# Substitutions in a nanobody against a Mesorhizobium DUF6894 protein

Target, a DUF6894 domain-containing protein from an unclassified Mesorhizobium: MPRYFFDFHNDGEESTDDEGSEWESQQDAIDEAVRALVEITRELLPGTQQKELALRVFDDARGPVATATIRFEVTT

Starting nanobody: QVQLVESGGGLVRTGGSLRLSCAASGSIISNNIVKWYRQAPGLQREWIATILPGGLIIYASSVEGRFTGSRENEETVYLYLNNLEPEDTAVYYCEVYDRETGVYYWGQGTQVTVSS

The predicted pose of the binder on its target:
């Protein structure tokens, strides 16, 4: 199965996925990035007024595939 | 039949370390997001870490720098607890979200007790 890499962005902090994981298709990797990002927001958004979270998806040649982004803001 | 088993808890002095394990047979752990939580008596469950299928890990700020997660293999993840403090005393649980069925699984937990 093809291998994809998921780098995580949290308000300027970045975490790099050096190992990657295998997915049956590019769309499956993108769907997982979306699902993972949603699950991460459950823990990181409460109590914040402003947050930007992203998962960047790369193929095994480190070519960009997609970026899933959540931008969150509370305005008063 | 999915059964998650946490282990590795115990009694340790302040400043000590423990390694927790979360294990299940099959591919439920390798294919899915795994989270670690802890809960002390009378308190709300606290999120500790999220481990993506590829092994990328996101930590709660309360434990960042002291706790380290890892995927050991297809059936097991670890959580290394370092520089433990009495406030870390809790039952530690892993949770797995099965992306194919939409069901969350969790184990019975493993007790961590940190003495002064």
């Amino acid at each position: 199965m093809p291998r994809y890499f998921f780098d995580f962005h949290n308000d300027g902090e970045e975490s790099t996925d050096d190992e990657g994981s295998e997915w049956e298709s590019q769309q499956d990797a993108i769907d997982e990035a979306v699902r993972a990002l949603v699950e991460i927001t459950r823990e990181l958004l409460p109590g914040t007024q402003q947050k930007e979270l992203a998962l960047r998806v790369f193929d095994d040649a480190r070519g960009p595939v997609a970026t899933a982004t959540i931008r969150f803001e509370v305005t008063t | 039949q999915v059964q998650l088993v946490e282990s590795g808890g115990g009694l340790v002095r302040t400043g000590g370390s423990l390694r927790l394990s979360c294990a299940a047979s099959g591919s439920i752990i390798s294919n899915n997001i795994v989270k670690w939580y802890r809960q002390a008596p009378g308190l709300q469950r606290e999120w500790i870490a999220t481990i993506l299928p590829g092994g990328l890990i996101i930590y709660a700020s309360s434990v960042e720098g002291r706790f380290t997660g890892s995927r050991e293999n297809e059936e097991t993840v670890y959580l290394y607890l370092n520089n433990l403090e009495p406030e870390d005393t809790a039952v530690y649980y892993c949770e797995v979200y099965d992306r194919e069925t939409g069901v969350y699984y969790w184990g019975q937990g493993t007790q961590v007790t940190v003495s002064s």

The site on the target combines a helical stretch (E32, R35, A36, E39, I40, R42, E43, L44), neighbouring strands (F6, F8, S15, T16, D17, L55) and a loop (G20, S21, W23). Numbering is sequential along each chain and follows no antibody scheme. Below, residues belong to the nanobody unless marked as the target's. All structures and outcomes are computed predictions, untested by experiment.

## R99→K and Y104→R

Q: In CDR3, R99 forms a salt bridge with target E32 and lies against target W23 and R35, while Y104 hydrogen-bonds to target E39. What do R99→K and Y104→R do?

A: The pair is predicted to be neutral, so the starting design stays. K99 keeps the salt bridge but loses target W23. R104 pairs with target E39 while resting against the like-charged target R42. Gains and losses may cancel.

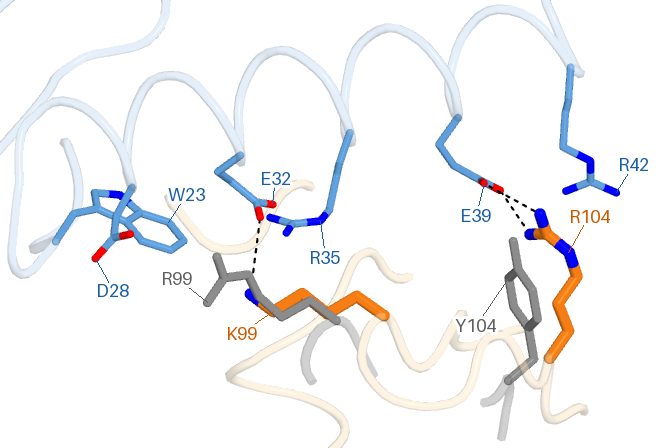
R99→K and Y104→R near target E32, R35, E39 and R42, with old side chains gray, new ones orange and target residues blue. Throughout, dashed lines are the polar contacts of just the one model drawn; some don't hold up in repeat predictions, and the text doesn't count them.

## T50→L and G54→Y

Q: In CDR2, T50 grazes target I40, and G54 skims target D17, E19, G20 and S21. How do the bulkier T50→L and G54→Y fare?

A: They perform about as well as the start in silico and are not kept. L50 meets target I40 and Y54 meets target S21, but K35 loses its hydrogen bond to the backbone of target E39, perhaps offsetting the added packing.

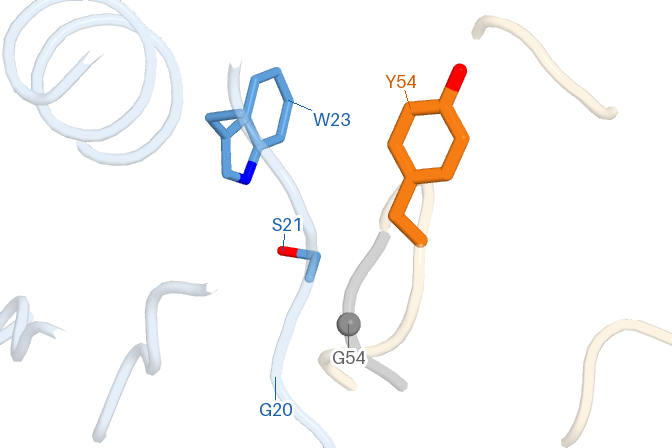
G54→Y beside target G20, S21 and W23.

## K35→I and L56→I

Q: K35 in CDR1 forms salt bridges with target E39 and E43, and L56 in CDR2 touches target S15. What follows from K35→I with L56→I?

A: The variant underperforms the start in silico and is dropped. It cannot be placed reliably on the target. Removing a positive charge from between two glutamates is a plausible cause, though L56→I may contribute.

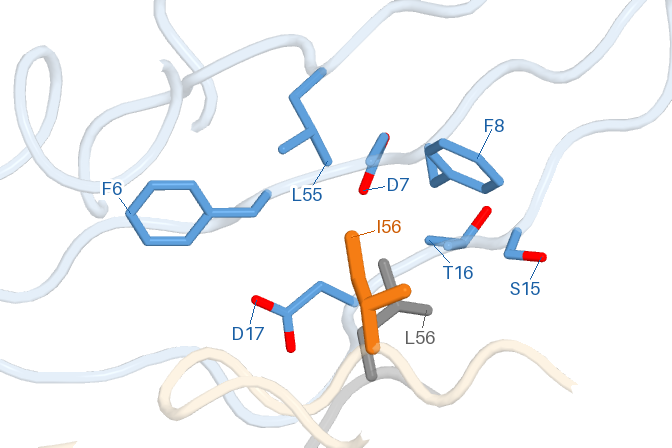
L56→I, overlaid on the earlier design's pose, near target F6, F8 and S15.

## L56→F and Y104→R

Q: L56 rests only on target S15, and Y104 lies against target E39. What is the effect of L56→F with Y104→R?

A: It is predicted to be beneficial, and both substitutions enter the best design so far. F56 spreads across target F6, F8, S15, T16 and D17, and R104 makes a salt bridge with target E39. A flat aromatic ring probably suits this strand surface with its two phenylalanines. The earlier pair containing Y104→R is neutral, which points toward F56 without isolating it.

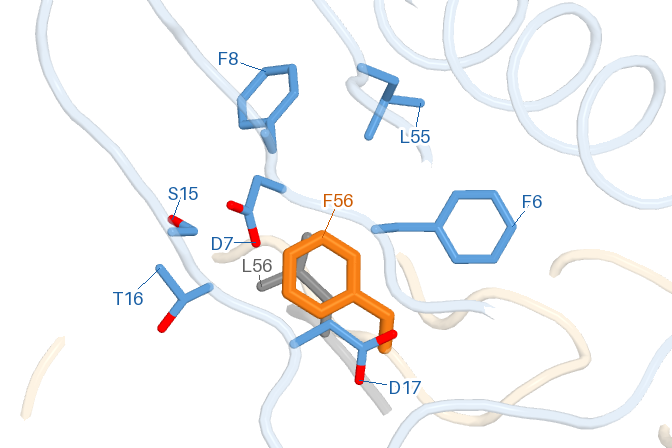
L56→F among target F6, F8, S15, T16 and D17.

## G54→Y and R99→W

Q: G54 lightly brushes target G20 and S21, while R99 pairs with target E32 and leans on target R35. What happens with G54→Y and R99→W?

A: The prediction is strongly deleterious relative to the best design so far, and no dependable pose emerges. Since Y54 appears in an earlier neutral pair, suspicion falls more on W99, which puts an uncharged, bulky ring in place of a positive side chain.

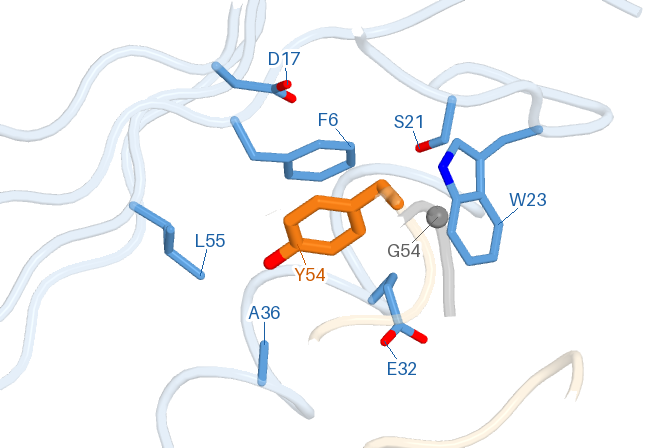
G54→Y near target F6, S21 and W23.

## I58→V and R104→H

Q: I58 in CDR2 sits against target F8 and I40, and R104 engages target E39 and R42. How do I58→V and R104→H compare?

A: They underperform by a wide margin in silico. V58 keeps both contacts, but H104 hardly reaches its neighbours, and E95 in CDR3 loses a salt bridge with target R42. Histidine, shorter and mostly uncharged, looks the likelier cause.

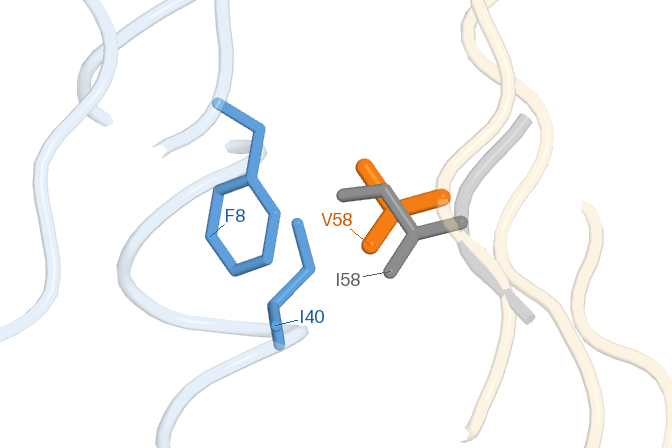
I58→V beside target F8 and I40.

## I33→E and Y97→N

Q: I33 in CDR1 covers target A36 and E39, and Y97 in CDR3 also touches that glutamate. What comes of I33→E and Y97→N?

A: The pair is predicted to be highly deleterious, leaving the nanobody's placement uncertain. E33 would bring a negative charge to a nonpolar contact beside target E39, and N97 would offer less packing surface. Either could be responsible.

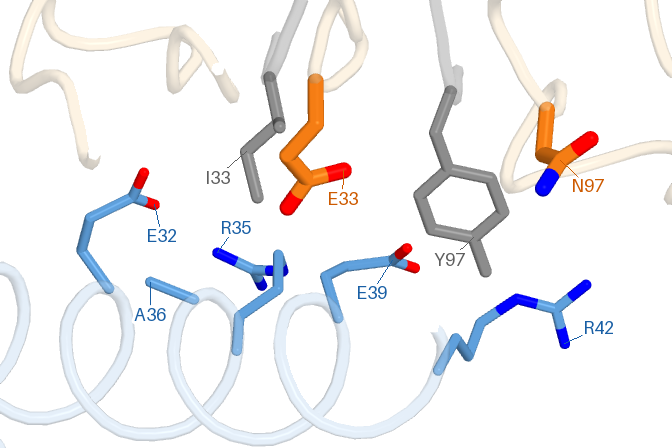
I33→E and Y97→N near target R35, A36 and E39.

## I58→V and R99→K

Q: I58 contacts target F8 and I40, and R99 contacts target E32 and R35. What does combining I58→V with R99→K yield?

A: This variant outperforms the best design so far in silico and replaces it. V58 holds the same hydrophobic contacts, K99 stays against target R35, and K35 gains packing with target E43. Salt bridges from position 99 to target E32 and from E95 to target R42 disappear, so the contacts do not readily explain the gain. Valine's acceptance here does further implicate H104 in the earlier I58→V variant.

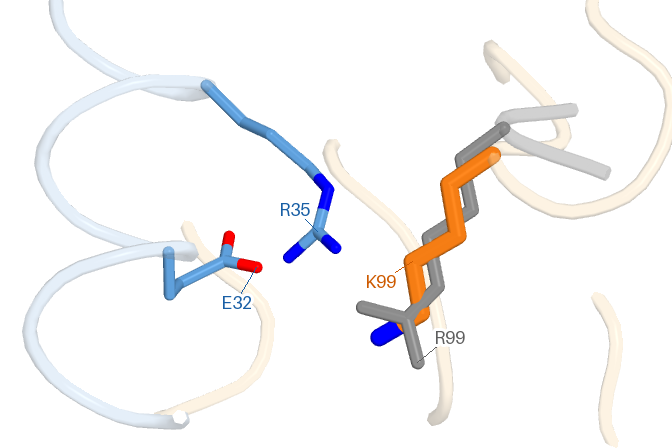
R99→K beside target E32 and R35.

## L52→Y and R104→D

Q: L52 in CDR2 rests on target A36, and R104 pairs with target E39. Where do L52→Y and R104→D lead?

A: The design underperforms badly in silico, with no trustworthy pose. Aspartate would face target E39 with a like charge, and tyrosine may be too large for the space over the helix. The two effects cannot be separated.

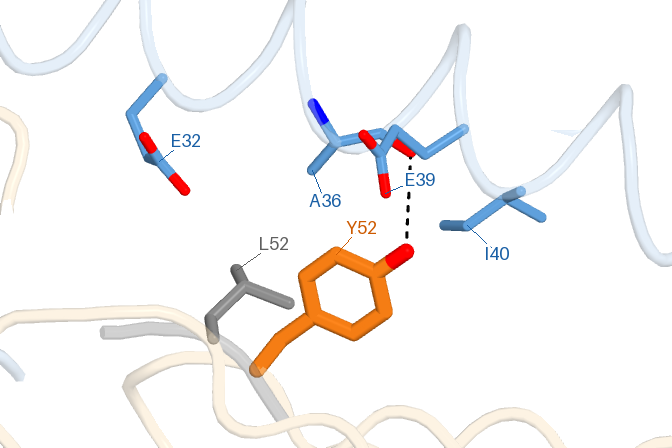
L52→Y near target A36, E39 and I40.

## F56→S and R104→K

Q: F56 covers the strand surface around target F6 and F8, while R104 reaches target E39 and R42. What about F56→S with R104→K?

A: A strongly deleterious effect is predicted, and the complex has no reliable arrangement. Lysine preserves the charge whereas serine gives up the whole ring, so lost packing is the simpler explanation. Lysine's shorter reach could also matter.

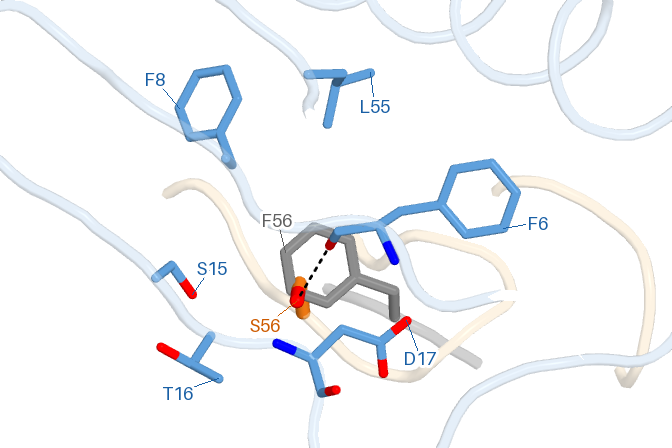
F56→S near target F6, F8 and S15.

## P53→V

Q: P53 in CDR2 nestles against target W23 and E32. What does P53→V do alone?

A: It is predicted to be beneficial and joins the best design so far. V53 retains both contacts and adds a backbone hydrogen bond to target E32. Proline lacks the amide hydrogen that other residues can donate, so valine probably helps by supplying one while remaining compact.

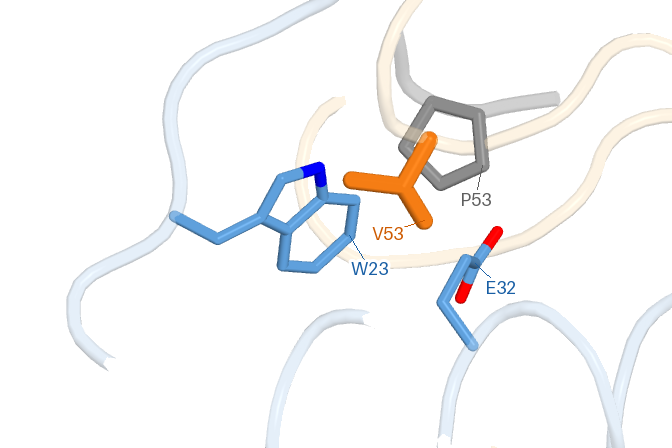
P53→V beside target W23 and E32.

## V58→Y and R104→Q

Q: V58 touches target F8 and I40, and R104 makes its salt bridge with target E39. How does the design respond to V58→Y and R104→Q?

A: It falls far below the best design so far in silico and has no credible placement. Tyrosine may crowd a spot that accommodates valine or isoleucine, and neutral glutamine cannot form a salt bridge.

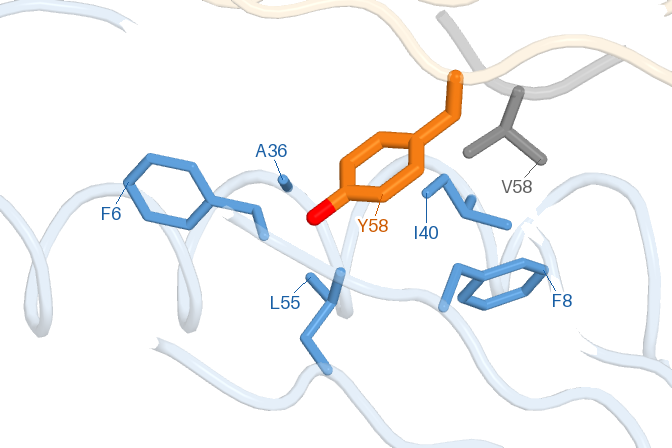
V58→Y near target F6, F8 and I40.

## G54→P and Y97→E

Q: G54 makes only glancing contact with target G20, S21 and W23, as Y97 now does with target E39. What results from G54→P and Y97→E?

A: Together they are predicted to be highly deleterious. The pose shifts, with P54 against target F6 and E32. E97 makes a backbone hydrogen bond to target R35 but sits near the like-charged target E39. Although some contacts form elsewhere, the hydrogen bonds from K35 to target E39 and from V53 to target E32 vanish. Charge repulsion, a stiffened CDR2 or both may be to blame.

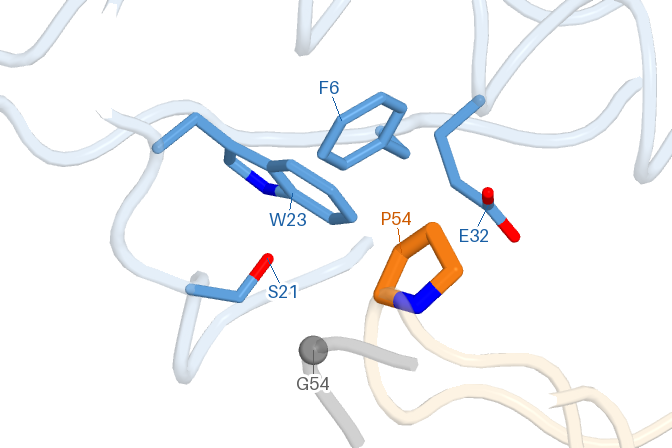
G54→P among target F6, S21, W23 and E32.

## V53→F

Q: V53 lies against target W23 and E32, and its backbone hydrogen-bonds to the latter. What does V53→F change?

A: This single substitution underperforms greatly in silico, so valine stays. F53 touches the same two residues, but the hydrogen bond is gone, I33 leaves target R35, and T50 leaves target I40. The larger ring seems to prop the nanobody away from the helix.

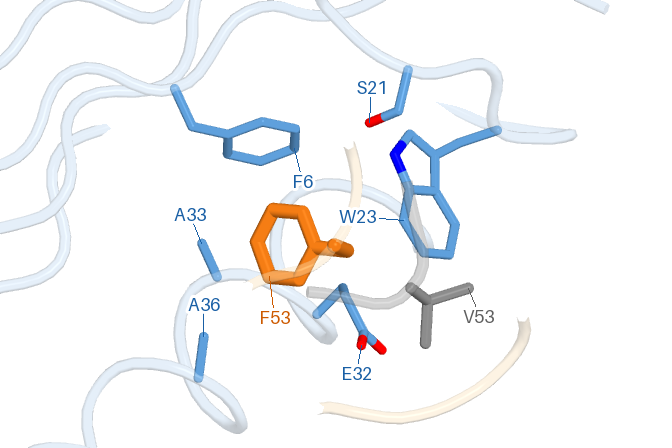
V53→F near target W23, E32 and A36.

## F56→Y and R104→Q

Q: F56 spans target F6, F8 and S15 through D17, and R104 pairs with target E39. How do F56→Y and R104→Q perform?

A: The variant is predicted to be strongly deleterious. Y56 preserves most of the ring's packing and adds hydrogen bonds to target S15. However, Q104 only grazes target R42, and I33 loses contact with target E39. The missing salt bridge is the more visible cause, though a cost from the new hydroxyl cannot be excluded.

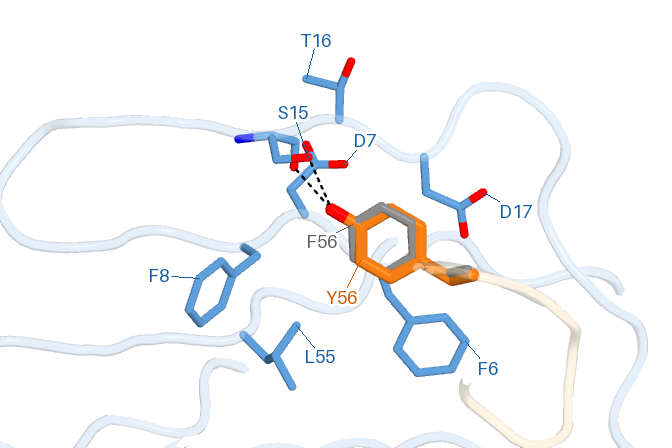
F56→Y among target F6, F8, S15, T16 and D17.

## G54→Y and R104→W

Q: G54 sits at the edge of target G20, S21 and W23, and R104 contacts target E39 and R42. What is predicted for G54→Y with R104→W?

A: The pair substantially underperforms in silico. Y54 reaches target F6 and L55, but W104 finds no lasting partner, and K35, Y37 and T50 each lose a contact with the target's helix. The new packing apparently cannot make up for these losses and the missing salt bridge.

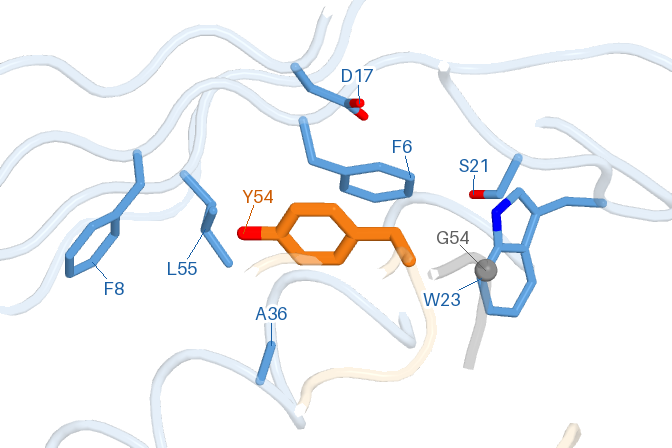
G54→Y near target F6, W23 and L55.

## V53→W and Y97→K

Q: V53 contacts target W23 and E32, while Y97 scarcely meets target E39. What do V53→W and Y97→K bring?

A: They are predicted to be highly deleterious and are not kept. W53 extends to target A36 but loses the backbone hydrogen bond, and K97 makes no consistent contact. I33 and T50 lose the same contacts as with V53→F, suggesting excess bulk at position 53, though K97 may add to the cost.

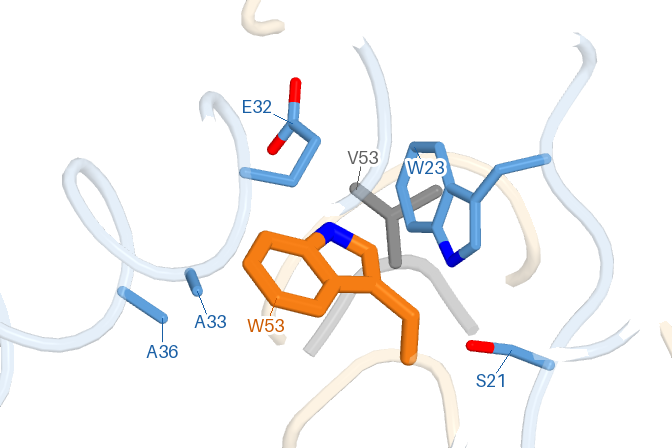
V53→W near target W23, E32 and A36.

## The final design and what the target wants

The best design overall carries P53→V, L56→F, I58→V, R99→K and Y104→R, and it far outperforms the start in silico.

Final sequence: QVQLVESGGGLVRTGGSLRLSCAASGSIISNNIVKWYRQAPGLQREWIATILVGGFIVYASSVEGRFTGSRENEETVYLYLNNLEPEDTAVYYCEVYDKETGVRYWGQGTQVTVSS

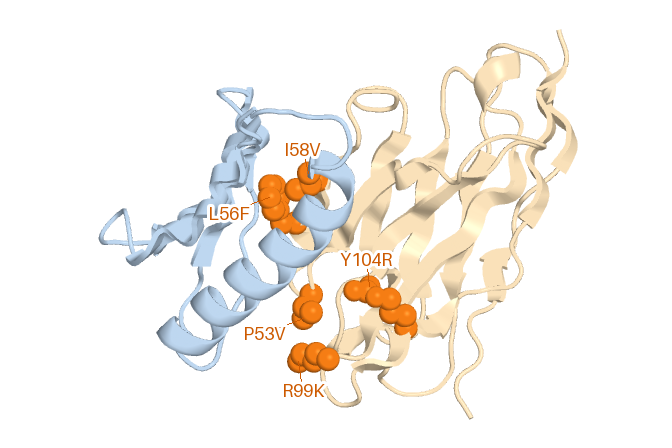
The final complex, with the target pale blue, the nanobody pale orange and side chains that differ from the start as orange spheres.

Along the target's helix, the predictions favor long, positive side chains facing the glutamates: K35 for target E39 and E43, and R104 for target E39. Every variant replacing R104 fares far worse, although each carries a second substitution. Nonpolar I33 and L52 cover target A36, while framework Y37 and W47 hold the region of target E43 and L44. Position 99 accepts lysine or arginine.

On the strands and loop, the predictions favor nonpolar side chains matched to the space. These are phenylalanine at 56 over target F6 and F8, valine or isoleucine at 58 against target F8 and I40, and compact valine at 53, whose backbone can bond to target E32.

The clearest thing to avoid is a large aromatic at 53. Paired substitutions also argue against acidic residues near target E39 (positions 33, 97 and 104), removal of the charge at 35 or the ring at 56, and tyrosine at 52 or 58. No variant replacing G54 improves the design, even with added contacts, so the predictions favor preserving the existing fit against the helix.